The target is a CoA-binding domain-containing protein from the yeast Pichia, and the sequence used here may be just one domain of it.

Target sequence: MFFAPGRKYAVLGASTNRGKFGNKILRWYINHKLPVKPINPSAEEVEGVKAYPTLNKYIEDLSISDEPIGVSVVTPPQVSFEMFKEVLEKRNADKIASIWFQPGSFDSKVVKYVIEKLGVSKDSVISNNDCILVSGEGKLRDEI

Starting binder, a 64-residue minibinder: VRTSELSPEELLRLFVEWAEKNYPERMAGGLKGLSKKEIYALWIEFRIIRDASDEFKPPEDYDQ

Folding the sequences together gives this model.
């Protein structure tokens, strides 16, 4: 399951450019009233929401009572891989509950890595070229 | 070449070429053979990482 009650989310590859899908996907979370943070290496905020430069920086700002997060990935596979490698290196693997790889954001290497090394349940990883803008509302309804 | 530097006509041509290369069976009837939802899903796949690649670069040693 990608969604869960009370889960917080990140958009890895959020953009300040409203014409890009990284921005559209962030706005999808905001419009559905889901707690979300944009992950962007240089922006201080996106769409009025505080941004973090890395997943680890966001994770480190979570309270001890926060459940592990869901991550929507909107970055090329090589960028995604390095980000999840950094998560593992900082011993934050248990802070990732679910991953939705948006179309084109994954390859077999990064999907294998998040399942086998990061330890995310295969049933909580979406890597089938399904997009949250197309299927997210139905999946949210089914899973929450 | 960045997506913002292409005319709409050039971008559409690249999209169709990309779709035919990557999904030849699906594209056997061209875009006419697909529903609006199917075209939108392909368009997202074509654009989402193309747009992201302008902004989110792999590490500099990636080219090694």
């Amino acid at each position: 399951m990608f969604f869960a009650p009370g889960r917080k989310y990140a958009v890895l590859g959020a953009s300040t450019n409203r014409g890009k899908f990284g921005n559209k996907i962030l706005r999808w979370y905001i419009n559905h009233k889901l707690p979300v943070k944009p992950i962007n290496p240089s922006a201080e905020e996106v769409e009025g929401v505080k941004a973090y430069p890395t997943l680890n920086k966001y994770i480190e700002d979570l309270s001890i009572s926060d459940e592990p997060i869901g991550v929507s990935v909107v970055t090329p596979p090589q960028v995604s891989f390095e980000m999840f490698k950094e998560v593992l290196e900082k011993r934050n693997a248990d802070k990732i509950a679910s991953i939705w790889f948006q179309p084109g954001s994954f390859d077999s290497k990064v999907v294998k890595y998040v399942i086998e090394k990061l330890g995310v349940s295969k049933d909580s990883v979406i890597s089938n070229n399904d997009c949250i803008l197309v299927s997210g509302e139905g999946k949210l309804r089914d899973e929450i | 070449v960045r997506t913002s530097e292409l005319s709409p006509e050039e971008l559409l041509r690249l999209f169709v070429e990309w779709a035919e290369k990557n999904y030849p069976e699906r594209m056997a009837g061209g875009l006419k053979g697909l529903s609006k939802k199917e075209i939108y899903a392909l368009w997202i796949e074509f654009r989402i990482i193309r747009d992201a690649s302008d902004e989110f670069k792999p590490p500099e040693d990636y080219d090694q």

The site is made largely of loops. The target's Phe21, Val74, Pro76 and Pro103 offer a nonpolar surface, while its Ser15, Lys20 and Asn40 form a polar patch nearby. The binder lays its second helix across this region, and the loop that follows runs past the target's Gln78 and Val79.

All structures and effects on binding described here are computed by a model, not measured. Each mutant is made from, and compared with, the best design so far, called the reference. Swaps always refer to binder residues.

## Mutant 1: I48L/K57A

Binder Ile48, in the second helix, rests against the target's Phe21, Val74 and Pro103, while Lys57, in the binder's loop, only grazes target Val79. Next to the reference, the I48L/K57A mutant is predicted to bind worse, and it is dropped.

The model cannot place it with confidence. Leucine may fit the nonpolar surface less well than beta-branched isoleucine, but the effects of the two swaps cannot be separated.

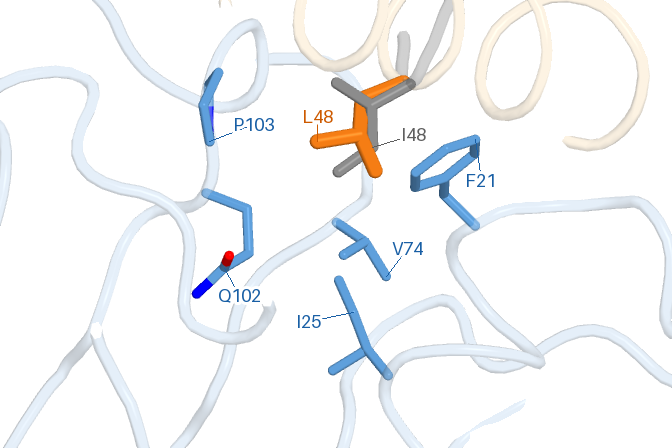
I48L with the old side chain in gray, the new one in orange, and target Phe21, Ile25, Val74, Gln102 and Pro103 in blue. Here and below, any dashes link polar atoms that lie close in one sampled model; the discussion ignores those that don't recur across predictions.

## Mutant 2: K57R

Binder Lys57, which brushes target Val79, becomes arginine and keeps its positive charge. By the model's estimate, K57R leaves the binder holding the target more tightly, and this mutant becomes the reference.

Arg57 has no lasting contact with the target. Elsewhere, binder Glu45 gains a hydrogen bond to target Asn129, binder Ala52 meets target Thr75, and binder Pro59 leaves target Glu82. The benefit may be indirect, as the arginine's own contacts do not explain it.

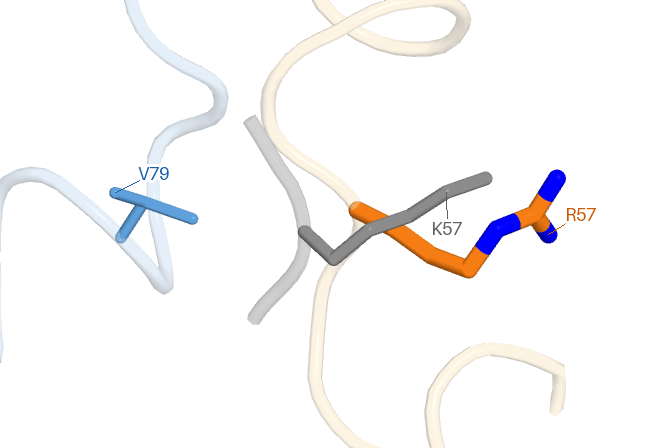
K57R beside target Val79.

## Mutant 3: E55A

Binder Glu55, at the end of the second helix, hydrogen-bonds to the target's Ser15 and Asn40 and forms a salt bridge with its Lys20. With E55A, the direction of predicted binding is steeply downward, and the reference stands.

No reliable pose emerges. Alanine has neither the charge nor the hydrogen-bond acceptors of the glutamate side chain, which suggests that the carboxylate anchors the binder in the polar patch.

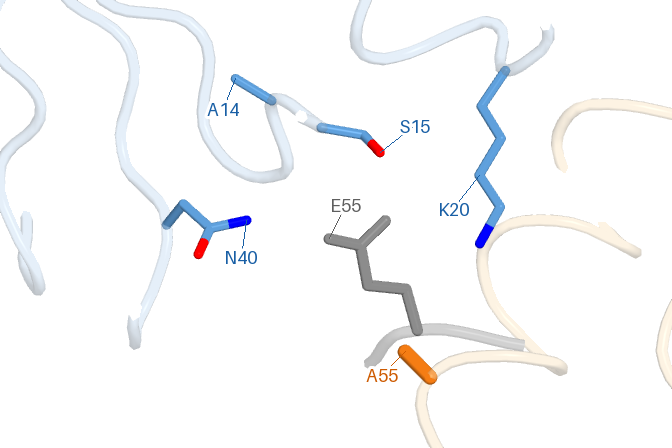
E55A laid onto the reference pose, with target Ala14, Ser15, Lys20 and Asn40.

## Mutant 4: I49L/E55D

In the binder's helix, Ile49 lies against target Gly104, and Glu55 reaches the target's Ser15, Lys20 and Asn40. Here I49L/E55D greatly lowers predicted binding, and neither swap is kept.

The pose shifts. Leu49 still meets target Gly104, and Asp55 keeps the salt bridge but not the hydrogen bonds. The binder's Glu45 and Asp51 lose hydrogen bonds too. Aspartate, one carbon shorter, probably cannot span the polar patch, though I49L may contribute.

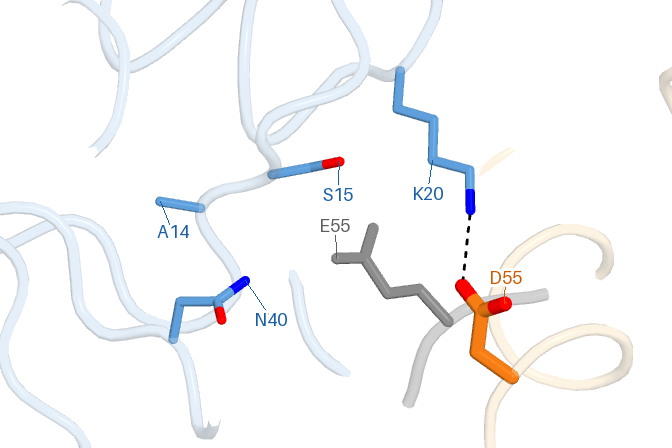
E55D with target Ala14, Ser15, Lys20 and Asn40.

## Mutant 5: D54Q

Asp54, late in the binder's helix, makes only glancing contact with target Lys20. Compared with the reference, the D54Q mutant is expected to bind worse, so aspartate stays.

Gln54 is just as marginal a contact, and binder Tyr62 gains a hydrogen bond to target Asp107, so the contacts do not account for the decline. Losing a negative charge near the lysine may weaken a longer-range attraction.

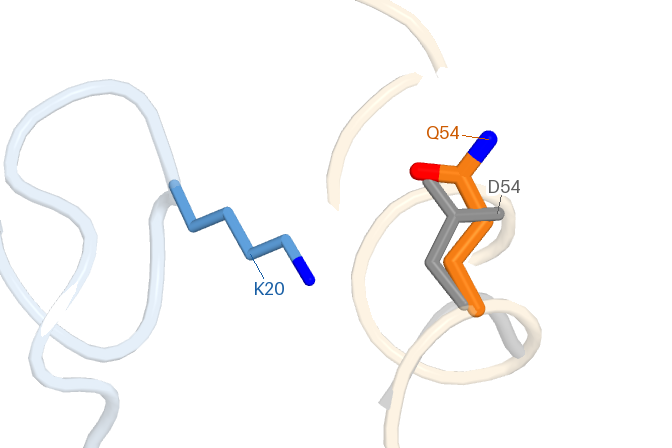
D54Q near target Lys20.

## Mutant 6: E9A/P59R

Neither Glu9, in the binder's first helix, nor Pro59, in its loop, consistently touches the target in the reference. E9A/P59R is predicted to leave the binder more tightly bound, and both swaps join K57R in the new reference.

Arg59 forms a salt bridge with target Glu86, and binder Pro58 settles against target Val79, while Ala9 makes no stable contact. The new charge pair is the likelier cause, but neither swap is tested alone.

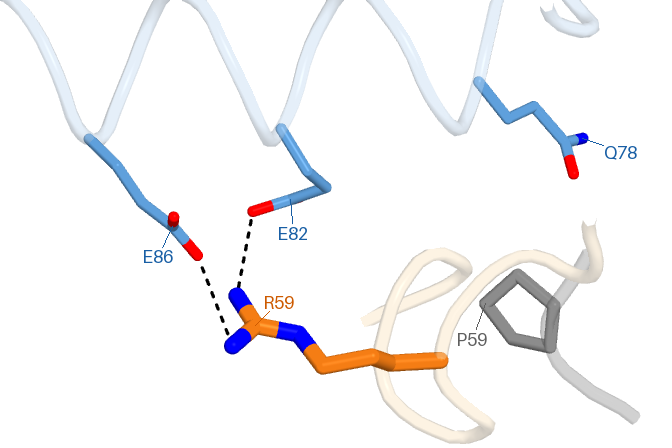
P59R with target Gln78, Glu82 and Glu86.

## Mutant 7: F56L

Binder Phe56, just past the helix, sets its ring against the target's Gly13, Pro41 and Thr75. For F56L, computed binding points sharply downward, and the swap is discarded.

The model finds no convincing placement. Leucine is still hydrophobic, so the site probably depends on the size and flat shape of the ring.

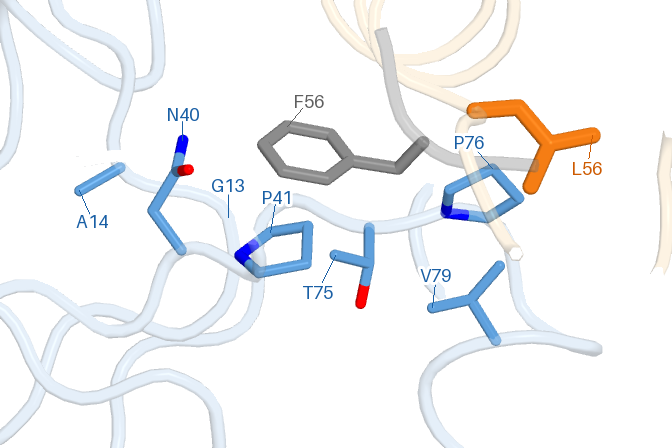
F56L laid onto the reference pose, among target residues including Gly13, Pro41 and Thr75.

## Mutant 8: E45D/F56Y

Glu45, in the binder's helix, leans on target Pro103 and hydrogen-bonds to target Asn129. Binder Phe56 sits among the target's Gly13, Pro41 and Thr75. Here E45D/F56Y lowers modelled binding by a wide margin, leaving the reference unchanged.

Both swaps are conservative, yet the pose becomes uncertain. Aspartate may fall short of target Asn129, or the tyrosine hydroxyl may lack room or a partner. Either could be responsible.

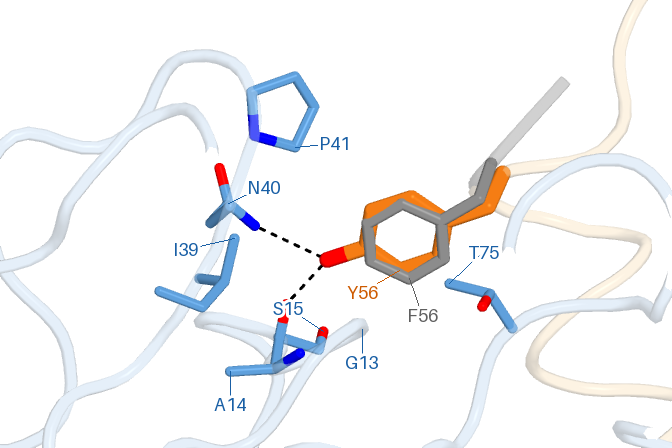
F56Y with target residues including Gly13, Ile39, Asn40, Pro41 and Thr75.

## Mutant 9: A52P/S53E

In the binder's helix, Ala52 nestles against the target's Thr75 and Pro76, and Ser53 skims that same proline. Next to the reference, the A52P/S53E mutant is predicted to bind far worse and is set aside.

It has no dependable pose. Proline lacks the backbone NH that a helix needs and may distort this stretch, although the added glutamate could also matter.

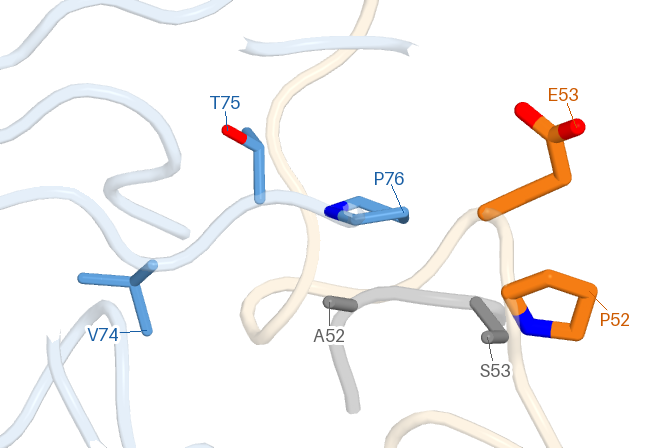
A52P/S53E laid onto the reference pose, with target Val74, Thr75 and Pro76.

## Mutant 10: F56L/R57F

Both swaps fall in the binder's loop, where Phe56 contacts the target's Gly13, Pro41 and Thr75, and Arg57 just reaches target Val79. In the model, F56L/R57F leaves the binder much less tightly bound, so the reference holds.

The binding geometry is unresolved. F56L alone already brings a large predicted loss, and a ring one position along apparently cannot stand in for the original.

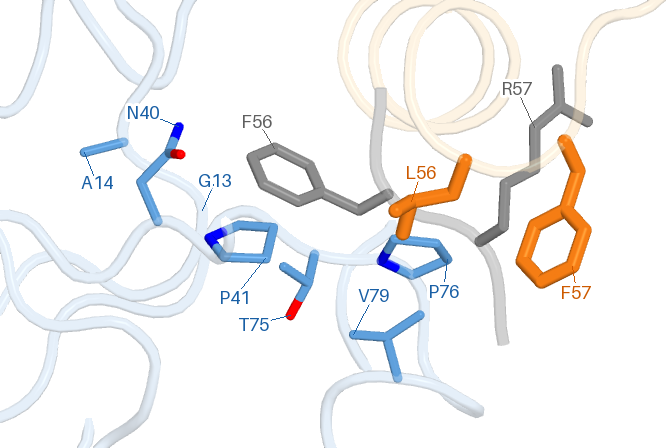
F56L/R57F with target residues including Gly13, Pro41, Thr75 and Val79.

## Mutant 11: D51P

Asp51, within the binder's helix, lies against target Lys20 and hydrogen-bonds to the backbone of target Phe21. The predicted direction for D51P is strongly toward weaker binding, and the swap is not kept.

The model does not settle on a pose. Proline removes the carboxylate and probably kinks the helix, and this mutant cannot show which matters more.

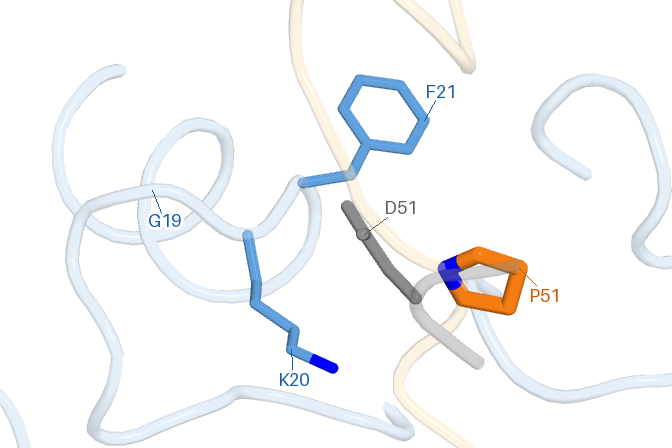
D51P with target Gly19, Lys20 and Phe21.

## Mutant 12: R47E/I48R

Arg47, in the binder's helix, rests on target Phe21 and hydrogen-bonds to the backbone of target Gly19. Its neighbour Ile48 covers the target's Phe21, Val74 and Pro103. Here R47E/I48R cuts predicted binding heavily, and both swaps are dropped.

No trustworthy pose results. Glutamate cannot donate the hydrogen bond that arginine does, and a charge at position 48 is likely costly to bury on a nonpolar surface. Their separate shares are unknown.

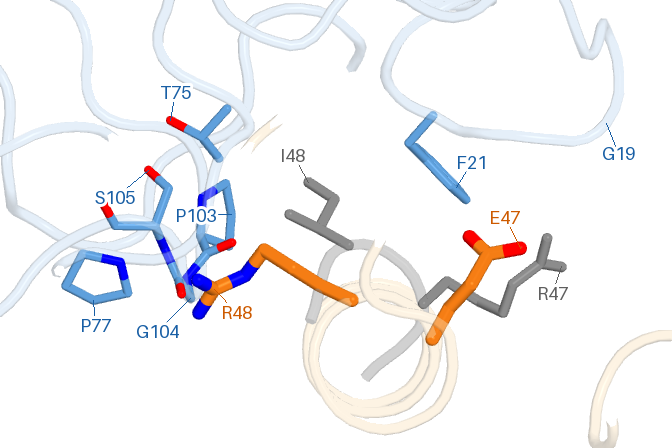
R47E/I48R laid onto the reference pose, with target residues including Gly19, Phe21, Thr75 and Pro103.

## Mutant 13: Y40L

Binder Tyr40, early in the second helix, touches target Val134. Set beside the reference, the Y40L mutant is predicted to bind about equally well, and the reference keeps its tyrosine.

Leu40 makes no persistent contact with the target, which suggests that the tyrosine's contact contributes little.

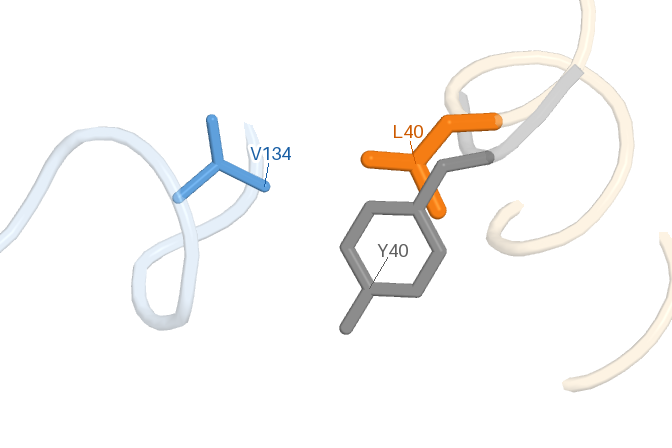
Y40L near target Val134.

## Mutant 14: I44L/A52F

Along the binder's helix, Ile44 contacts the target's Phe21, Pro103 and Cys131, and Ala52 faces the target's Thr75 and Pro76. I44L/A52F is expected to leave the binder less tightly bound and is not carried forward.

Leu44 loses target Pro103, while Phe52 extends to the target's Val74, Gly104 and Ser105. Binder Asp51 and Asp54 gain salt bridges to target Lys20, but binder Arg47 loses its hydrogen bond, and binder Ile48 and Glu55 no longer press on target Val74 and Ser15, respectively. The bulky ring may win its contacts by displacing better ones, though I44L could share the cost.

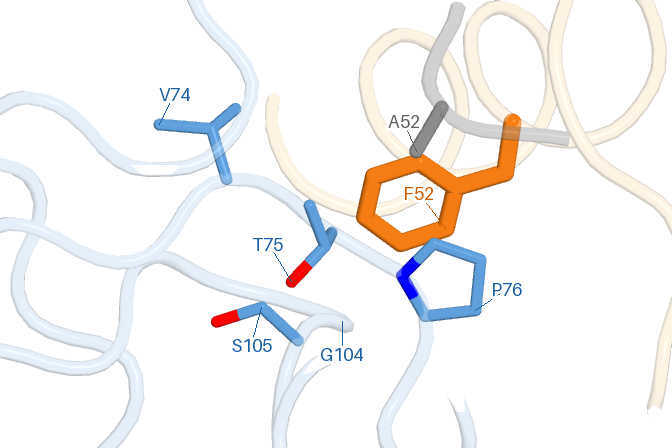
A52F with target Val74, Thr75, Pro76, Gly104 and Ser105.

## Mutant 15: E45K

This swap reverses the charge of binder Glu45, which lies on target Pro103 and hydrogen-bonds to target Asn129. With E45K, modelled binding heads far downward, and glutamate stays.

The mutant cannot be placed reliably. Lysine's charged side chain cannot accept a hydrogen bond, so the position may need an acceptor with glutamate's reach, a reading that also fits E45D/F56Y.

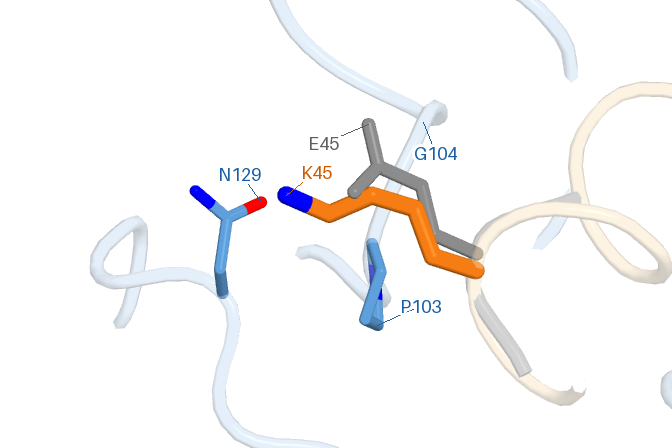
E45K with target Pro103, Gly104 and Asn129.

## Mutant 16: I48A/E55D

Two binder side chains are shortened: Ile48, on the target's Phe21, Val74 and Pro103, and Glu55, at the target's Ser15, Lys20 and Asn40. Here I48A/E55D lowers computed binding severely, and the reference remains.

The pose is again in doubt. Alanine probably leaves a gap over the nonpolar surface while aspartate falls short in the polar patch, but neither swap is isolated.

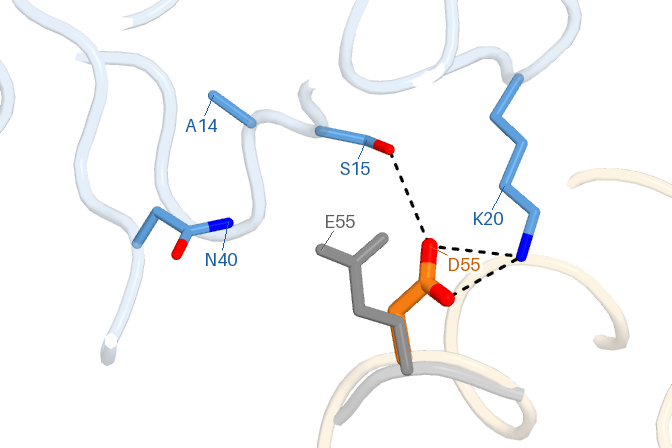
E55D beside target Ala14, Ser15, Lys20 and Asn40.

## Mutant 17: F56V/Y62H

In the binder's loop, Phe56 fits against the target's Gly13, Pro41 and Thr75, and Tyr62 rests on target Glu82. Next to the reference, the F56V/Y62H mutant is predicted to bind far worse and is discarded.

The model gives no clear pose. Valine is probably too small to replace the ring, in line with F56L, while the effect of histidine is unknown.

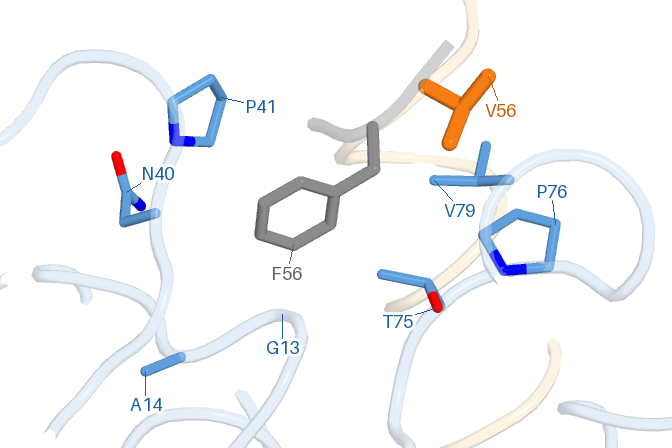
F56V among target residues including Gly13, Pro41 and Thr75.

## What the target wants

The best design is E9A/K57R/P59R, from mutant 6. It is predicted to bind far better than the starting binder, and its interface is modelled with confidence.

Final sequence: VRTSELSPAELLRLFVEWAEKNYPERMAGGLKGLSKKEIYALWIEFRIIRDASDEFRPREDYDQ

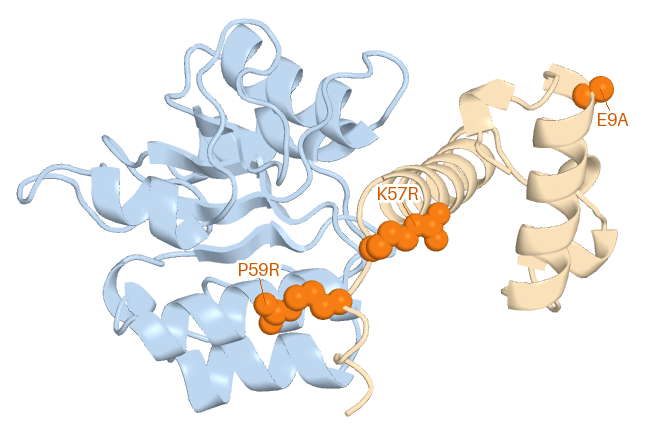
The final complex, with the target in pale blue, the binder in pale orange and the E9A/K57R/P59R side chains as orange spheres.

The predictions favor preserving the binder's helical face and tuning the loop after it. Ile44 and Ile48 supply branched nonpolar side chains over the target's Phe21 and Pro103, and small Ala52 fits against the target's Thr75 and Pro76, although these positions are tested only in double mutants. Single swaps give firmer support to a phenylalanine at 56, a glutamate at 55 for the target's Ser15, Lys20 and Asn40, and a glutamate at 45 for its Asn129.

Around this core, the predictions favor keeping binder Arg47 and Asp51, which hydrogen-bond to the target's backbone, and Asp54 near target Lys20. They also favor arginine at 57 and probably at 59, opposite target Glu86, while position 40 tolerates leucine. They argue against proline in the contact helix, shortening either interface glutamate, a positive charge at 45 or 48, and any of the tested replacements for Ile48 or Phe56. Bulk at 52 also looks unpromising, even though it adds contacts.